# An antibody against a SnoaL-like domain

An arginine on a loop between two helices was the landmark of this site. The target was a SnoaL-like domain-containing protein from Alphaproteobacteria, and the binder was an antibody Fv. All structures and binding effects came from computation, not measurement.

Target: MSTATHDSAQVVRAFLAAMEARDLDAARAHLAEGFVMTFPGGVRMHTPEELVAWSRPRYRWVAKTHDGLDSTGATVWCFGTLRGEWPDGTPFAGIRFADRFEVRDGRIHRQDVWNDMGEHRARDAGA

Starting Fv: VH: EVQLVESGGGLVQPKGSLKLSCAASGFTFSRKLMNWVRQAPGKGLEWVARIDIKDFNYATYYADSVKDRFTISRDDSQSMLYLQMNNLKTEDTAMYYCVRFGVPVIGDDVTTDPTYWGQGTLVTVSA VL: DIQMTQSTSSLSASLGDRVTISCRASQDIDESVNWYQQKPDGTVKVLIYYADNLASGVPSRFSGSGSGTDYSLTISNLEQEDIATYFCQQRITVSVTFGGGTKLEIK

Modelled complex:
Amino acid sequence: MSTATHDSAQVVRAFLAAMEARDLDAARAHLAEGFVMTFPGGVRMHTPEELVAWSRPRYRWVAKTHDGLDSTGATVWCFGTLRGEWPDGTPFAGIRFADRFEVRDGRIHRQDVWNDMGEHRARDAGA
Amino acid sequence: EVQLVESGGGLVQPKGSLKLSCAASGFTFSRKLMNWVRQAPGKGLEWVARIDIKDFNYATYYADSVKDRFTISRDDSQSMLYLQMNNLKTEDTAMYYCVRFGVPVIGDDVTTDPTYWGQGTLVTVSA
Amino acid sequence: DIQMTQSTSSLSASLGDRVTISCRASQDIDESVNWYQQKPDGTVKVLIYYADNLASGVPSRFSGSGSGTDYSLTISNLEQEDIATYFCQQRITVSVTFGGGTKLEIK
Repeated sequence: MSTATHDSAQVVRAFLAAMEARDLDAARAHLAEGFVMTFPGGVRMHTPEELVAWSRPRYRWVAKTHDGLDSTGATVWCFGTLRGEWPDGTPFAGIRFADRFEVRDGRIHRQDVWNDMGEHRARDAGA
Repeated sequence: EVQLVESGGGLVQPKGSLKLSCAASGFTFSRKLMNWVRQAPGKGLEWVARIDIKDFNYATYYADSVKDRFTISRDDSQSMLYLQMNNLKTEDTAMYYCVRFGVPVIGDDVTTDPTYWGQGTLVTVSA
Repeated sequence: DIQMTQSTSSLSASLGDRVTISCRASQDIDESVNWYQQKPDGTVKVLIYYADNLASGVPSRFSGSGSGTDYSLTISNLEQEDIATYFCQQRITVSVTFGGGTKLEIK
């Protein structure tokens, strides 16, 4: 019973914008009860606050550059690269990512994240 | 009620310095990104600088036009935003606004915090 | 930085008219566009978030649309209080940027 229907891509864009703005209350409002995000290495988290805490020791900052978004029904894929600075201030760029979101009834139920960060870090460590 | 109150503007000679302040109230200042935006007389709006929250190491970003001359900072315990302006030029003459950009929660109506602007403080750089 | 271009710097229209203000981004900004109204006294308020979401308290005669690089703000049934300058803003990058503004006057 809604007088307006937003497609799944709009919901995902709004969630990502809220996270970028650090408005965690607005971000959480786009998430369904029981939401789970799964990050590289199988790390599971349920809230924007957990993600911020998980991210804190890993980056000085990190941002996405999108080069594609595809929506099919309830599924939204976002593609692009990551850039930012490591905790010591060293810049990084070009780490590829793919995020899959599942959206039902205007709320995000799942987010799955894949990226090349492990491969980039292995090369930087002198392998 | 959200309030943003700028102060510290005034007349200054080229190559001079000035420090602007913005007192924030009515929201949890420490959890929000903060920005400075300026408008030269008769001209459009120009974003100047942004400062992130503590969880992102207070990361700062500047417009090219002010980079290396301006420093944005914040004091979360006093809910204050600052802009230190050095080596001022006549083209820095503008009304300077303290801004908290909001984000919507997508749904039937927009229900998140709106964007808030201060009243502005005038900086005039004149020989 | 992403450039935002408002090709029309000023418009004159009659009360009751429908007015459309255009904004073009130098690259795809994925609907991360806000629209702002600056009244003659200098006060600024947001009208539209994220291309087409009307901000709280903004009359329904305002609407936004667009995708990719091309966006617009439409004001239907123009009223006297709509005399203002209108700015688009991209929010997809950290270095948010504004369009040059479109000044709207009632003739």

Numbering ran sequentially along each chain. I will tag antibody residues VH or VL; untagged ones are the target's. That arginine, R22, began in a salt bridge with VH D52, while its neighbour D23 paired with VH K32. The best design so far served as the baseline.

## The R22 loop and its surroundings

The first design swapped L to N at VH position 33 and G to V at VH position 107. The leucine had rested against A21 and R22; the glycine had no steady contact. The modelled interaction got much stronger, and this became the baseline.

In a shifted pose, VH N33 hydrogen-bonded to the backbone of A21 and R22, VH V107 met A29, and VH R31 gained a salt bridge with D25. An amide suits exposed backbone, though either swap could have driven the gain.

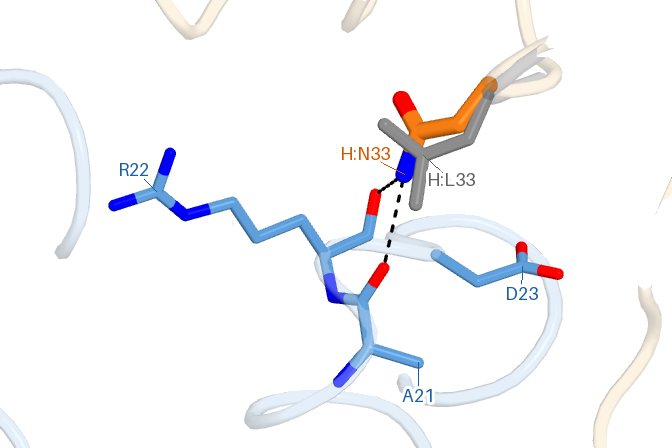
L to N at VH 33 near A21, R22 and D23 in the new pose, with the old side chain gray, the new orange and the target blue. Throughout, dashed lines are the polar contacts of just the one model drawn; the text counts only contacts that most of the models share.

Next came A to S at VH position 59, which had grazed R22, and D to N at VL position 52, by then without a steady partner. Predicted binding was essentially unchanged, so the baseline stayed. Neither new residue engaged the target, which probably explains the indifference.

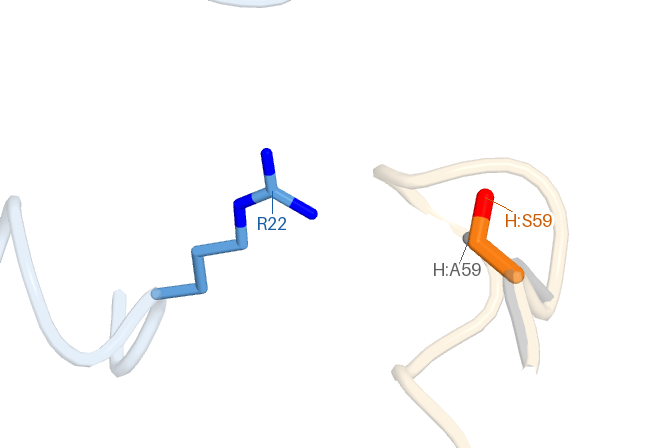
A to S at VH 59, beside R22.

## The Q10 helix and the rim

The third design swapped N to R at VH position 57, P to R at VH position 104, Y to E at VL position 50 and I to Y at VL position 92. The asparagine had brushed R56, the proline A14 and H30, and the tyrosine A17; the isoleucine had no steady contact. Predicted affinity rose, and all four swaps entered the baseline.

VH R104 hydrogen-bonded to Q10, while VL Y92 bonded to T65 and lay against R83. VH R57 leaned on R56 despite their like charges, and VL E50 only skimmed A17. Longer side chains reaching polar partners plausibly helped.

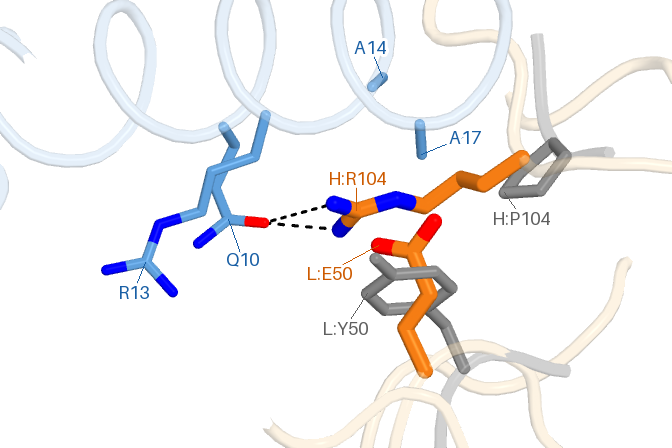
P to R at VH 104 and Y to E at VL 50, with Q10, R13, A14 and A17.

Then came N to Q at VH position 33, the partner of the A21 and R22 backbone, and I to L at VH position 106, which touched Q10 and A14 and made a backbone bond to H30. This came out behind in the prediction.

VH L106 kept those contacts and added H6, but VH Q33 lost the bond to R22. The bonds from VH R50 to A21 and VH R104 to Q10 also vanished. Even conservative swaps apparently upset the hydrogen-bond geometry.

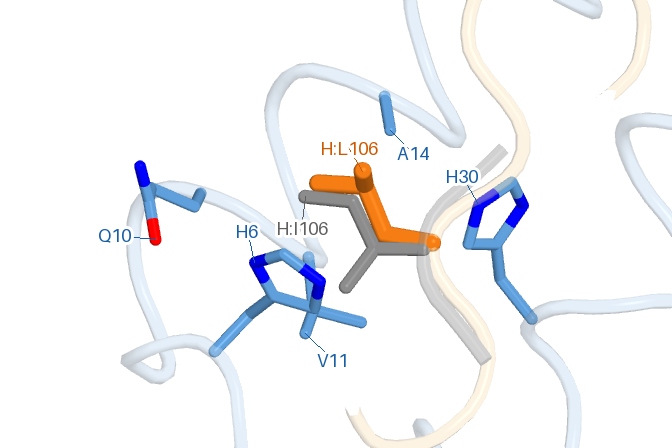
I to L at VH 106, among H6, Q10, V11, A14 and H30.

## The L24 and V52 patch and nearby charges

Design five swapped F to M at VH position 56, which nestled against R22, L24 and V52, and D to L at VH position 113, which had no steady partner. Predicted binding was reduced.

VH M56 lost L24, and VH L113 only grazed D23 and A26. New contacts with R60 and W61 did not compensate. A flexible methionine may have covered the patch less well than a ring.

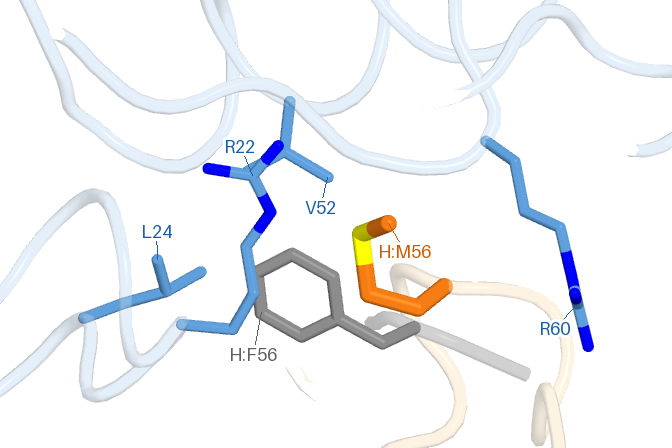
F to M at VH 56, with R22, L24, V52 and R60.

The sixth design swapped N to D at VH position 33, R to D at VH position 57, V to L at VH position 103 and D to Q at VL position 30. The old residues had met the A21 and R22 backbone, R56, A18 and, faintly, H66, respectively. Predicted affinity fell sharply.

No reliable pose emerged, leaving the cause open. One suspect was the aspartate at VH 33, which cannot donate hydrogen bonds to backbone carbonyls as asparagine can.

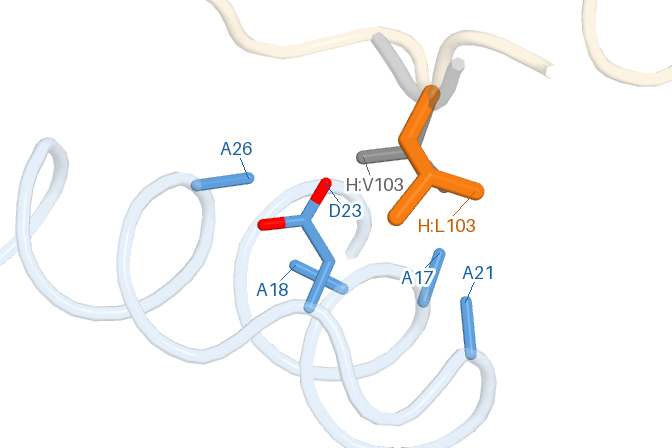
V to L at VH 103, laid onto the baseline pose near A17, A18, A21, D23 and A26.

Design seven swapped R to K at VH position 31, D to L at VH position 55, R to Y at VH position 104 and E to Q at VL position 31. VH R31 had paired with D25 and E49, VH D55 had touched L24 and made a backbone bond to R56, and VH R104 had bonded to Q10. VL E31 had no steady contact.

The predicted loss was large, and the antibody could not be placed with confidence. Lysine kept the charge but perhaps could not span both acids; with so many swaps, that remained a guess.

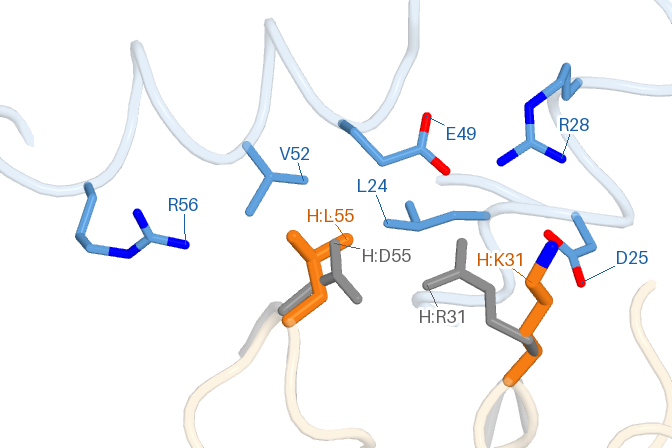
D to L at VH 55 and R to K at VH 31, on the baseline pose with L24, D25, R28, E49, V52 and R56.

Next were R to L at VH position 31 and D to E at VH position 52, the salt-bridge partners of D25 and E49 and of R22, respectively. The modelled interaction got far weaker, with no dependable pose. Leucine cannot pair with acids, and the longer glutamate may have fitted R22 poorly.

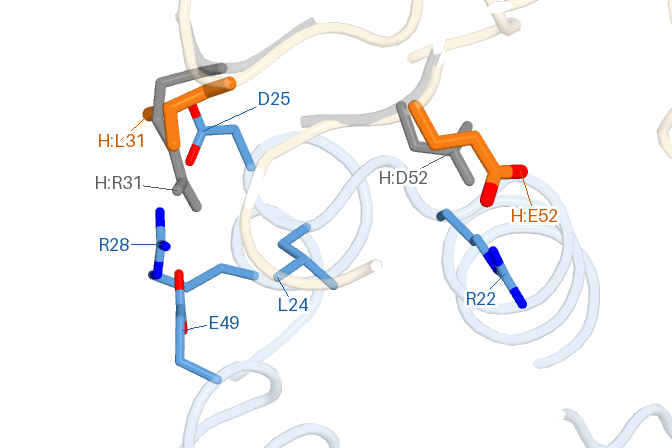
R to L at VH 31 and D to E at VH 52, on the baseline pose with R22, L24, D25, R28 and E49.

Design nine swapped F to H at VH position 56, on the R22, L24 and V52 patch, and D to S at VH position 113, which lacked a steady contact. It came out far behind in the prediction, and its placement was uncertain. Histidine kept a ring, but possibly one too small and polar for this surface.

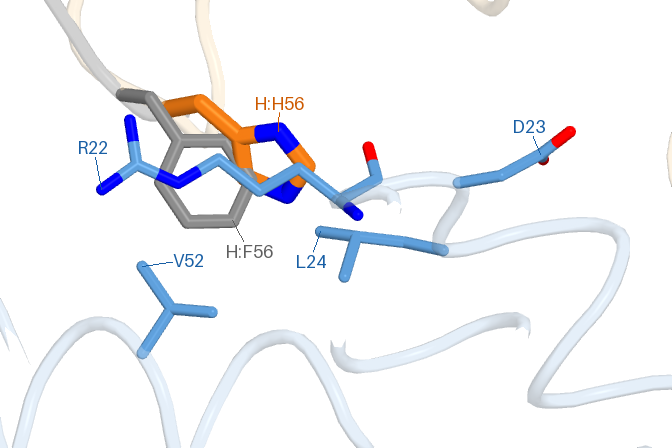
F to H at VH 56, on the baseline pose with R22, D23, L24 and V52.

The tenth design swapped R to Y at VH position 50, F to L at VH position 56, R to Y at VH position 104 and R to P at VL position 91. These had, respectively, bonded to the A21 backbone, covered the L24 patch, bonded to Q10 and brushed A21. Predicted binding was greatly reduced. With no trustworthy pose, I could only suspect that too many anchors had changed together.

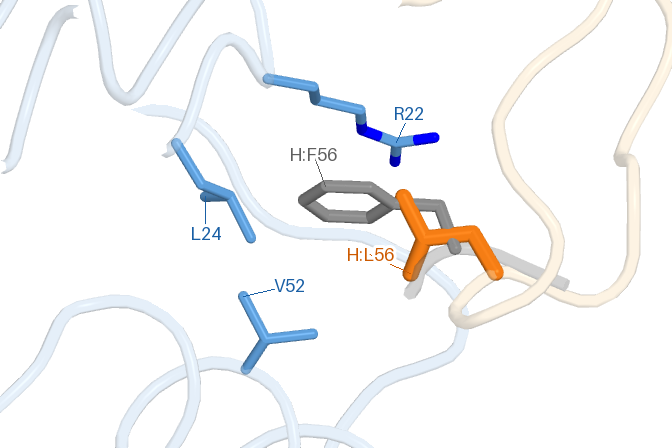
F to L at VH 56, on the baseline pose with R22, L24 and V52.

## Across VH CDR2 and CDR3

Design eleven swapped I to N at VH position 53, which lay against L24, and R to P at VH position 104, the partner of Q10. The result was a predicted loss.

VH N53 found the R22 backbone instead of L24, and the restored proline merely brushed A14 and H30. The new bond apparently did not repay the lost packing and Q10 bond.

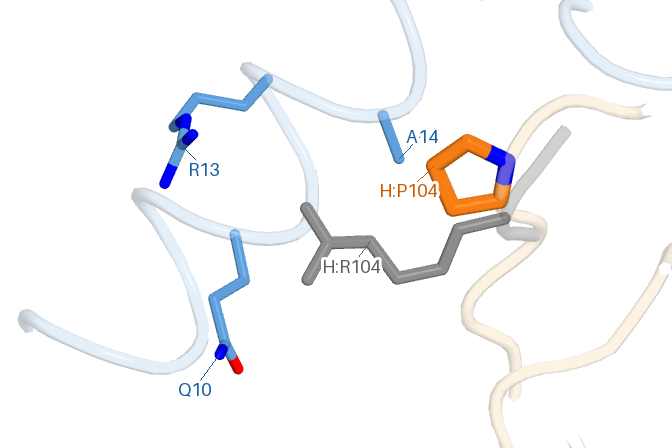
R to P at VH 104, with Q10, R13 and A14.

Then came D to Y at VH position 55, F to L at VH position 56, E to R at VL position 50 and R to H at VL position 91. The VH pair had covered L24 and its surroundings; the VL pair had skimmed A17 and A21. Predicted affinity dropped steeply.

The pose shifted, taking VH Y55 to G118 and VH L56 to A122, while neither VL residue held a contact. Losing the salt bridges from VH R31 to E49 and VH D52 to R22 probably contributed.

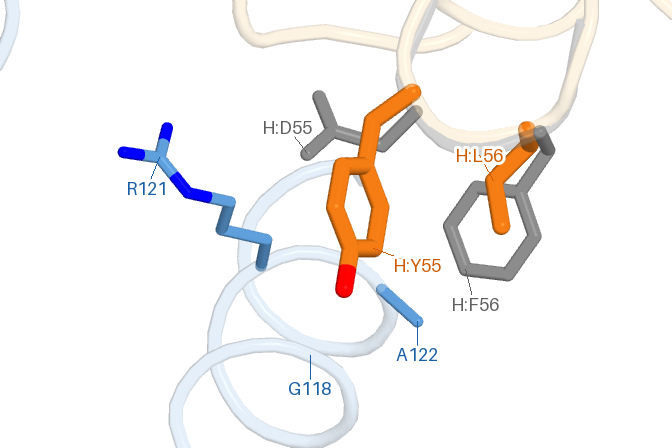
D to Y at VH 55 and F to L at VH 56, in the new pose with G118, R121 and A122.

Design thirteen swapped R to K at VH position 31, F to P at VH position 56, D to G at VL position 30 and Y to A at VL position 92. The old residues had engaged D25 and E49, the L24 patch, H66 lightly, and T65 and R83, respectively. The predicted loss was severe, and no convincing pose formed. Shorter side chains may have left several patches uncovered.

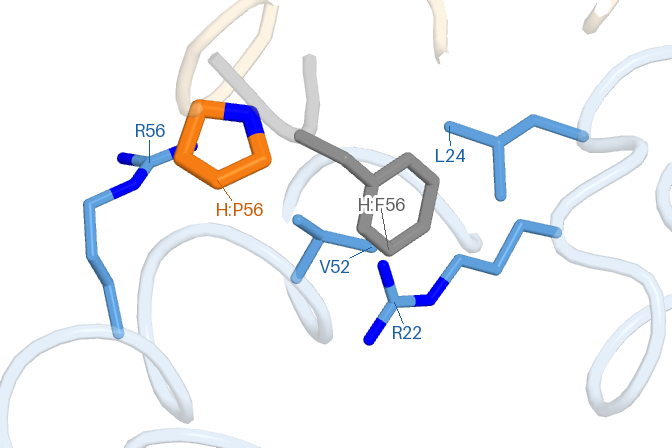
F to P at VH 56, on the baseline pose with R22, L24, V52 and R56.

Another design stayed within VH, swapping D to G at position 52, I to H at position 53, D to T at position 55 and I to L at position 106. The aspartates had bonded to R22 and R56; the isoleucines had met L24 and the Q10 helix. The modelled interaction got much weaker, without a credible pose. Removing the charge opposite R22 was one plausible cause.

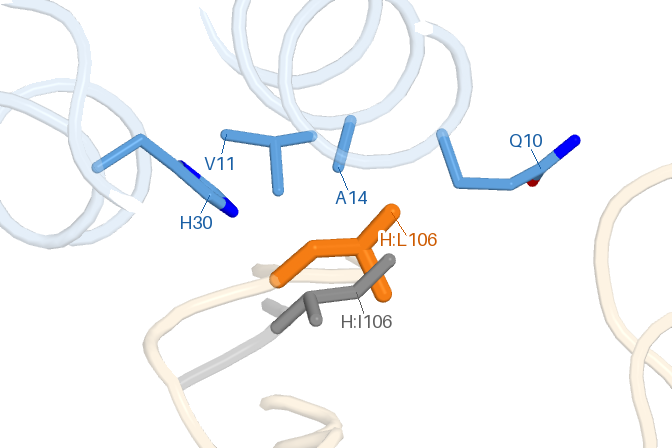
I to L at VH 106, on the baseline pose with Q10, V11, A14 and H30.

Design fifteen swapped V to Y at VH position 105, I to F at VH position 106, V to D at VH position 107 and D to L at VL position 30. The VH trio had lined Q10, A14, A26, A29 and H30; the aspartate had grazed H66. It finished far behind in the prediction.

VH Y105 kept only A26, VH F106 reached H6 but lost the backbone bond to H30, and VH D107 left A29. VL L30 touched T65, while the hydrogen bonds to T65 and Q10 disappeared. Bulk and charge seemed ill suited to this alanine-rich surface.

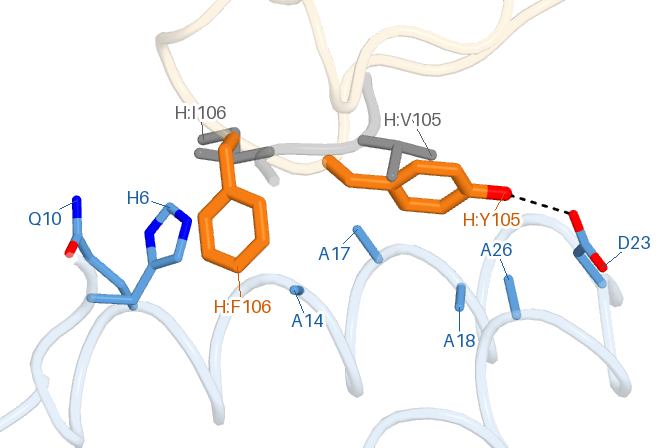
I to F at VH 106 and V to Y at VH 105, in the new pose with H6, Q10, A14, A17, A18, D23 and A26.

## The whole interface

The third design was the best overall, far ahead of the start in the prediction and with a confidently modelled interface. It carried VH N33, VH R57, VH R104, VH V107, VL E50 and VL Y92.

Final Fv: VH: EVQLVESGGGLVQPKGSLKLSCAASGFTFSRKNMNWVRQAPGKGLEWVARIDIKDFRYATYYADSVKDRFTISRDDSQSMLYLQMNNLKTEDTAMYYCVRFGVRVIVDDVTTDPTYWGQGTLVTVSA VL: DIQMTQSTSSLSASLGDRVTISCRASQDIDESVNWYQQKPDGTVKVLIYEADNLASGVPSRFSGSGSGTDYSLTISNLEQEDIATYFCQQRYTVSVTFGGGTKLEIK

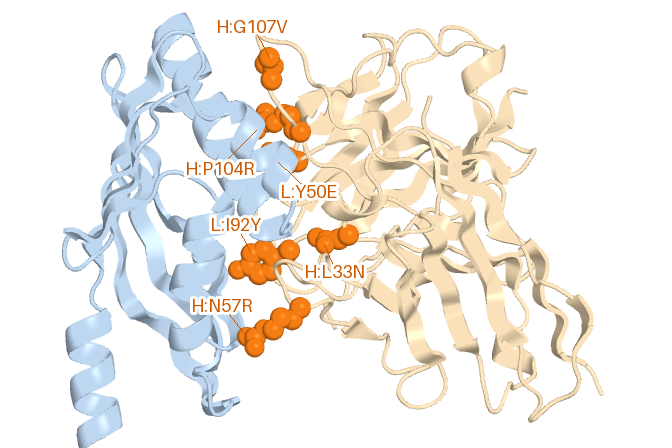
The final complex, with the target pale blue, the binder pale orange and the changed side chains as orange spheres.

So what did this target want? No swap was tested alone, so these preferences are inferences. Around the R22 loop, the predictions favored well-fitted polar partners: VH N33 and VH R50 for the backbone, VH D52 for R22, VH K32 for D23, and VH R31 for D25 and E49. They favored hydrophobic cover for L24 from VH I53 and VH F56, and compact branched side chains at VH 103 and VH 105 to 107. At the rim, they favored VH R104 and VL Y92, reaching Q10 and T65.

They argued against replacing VH F56 or VH R31, changing the length or charge of VH N33 or VH D52, and putting rings or an acid into VH 105 to 107.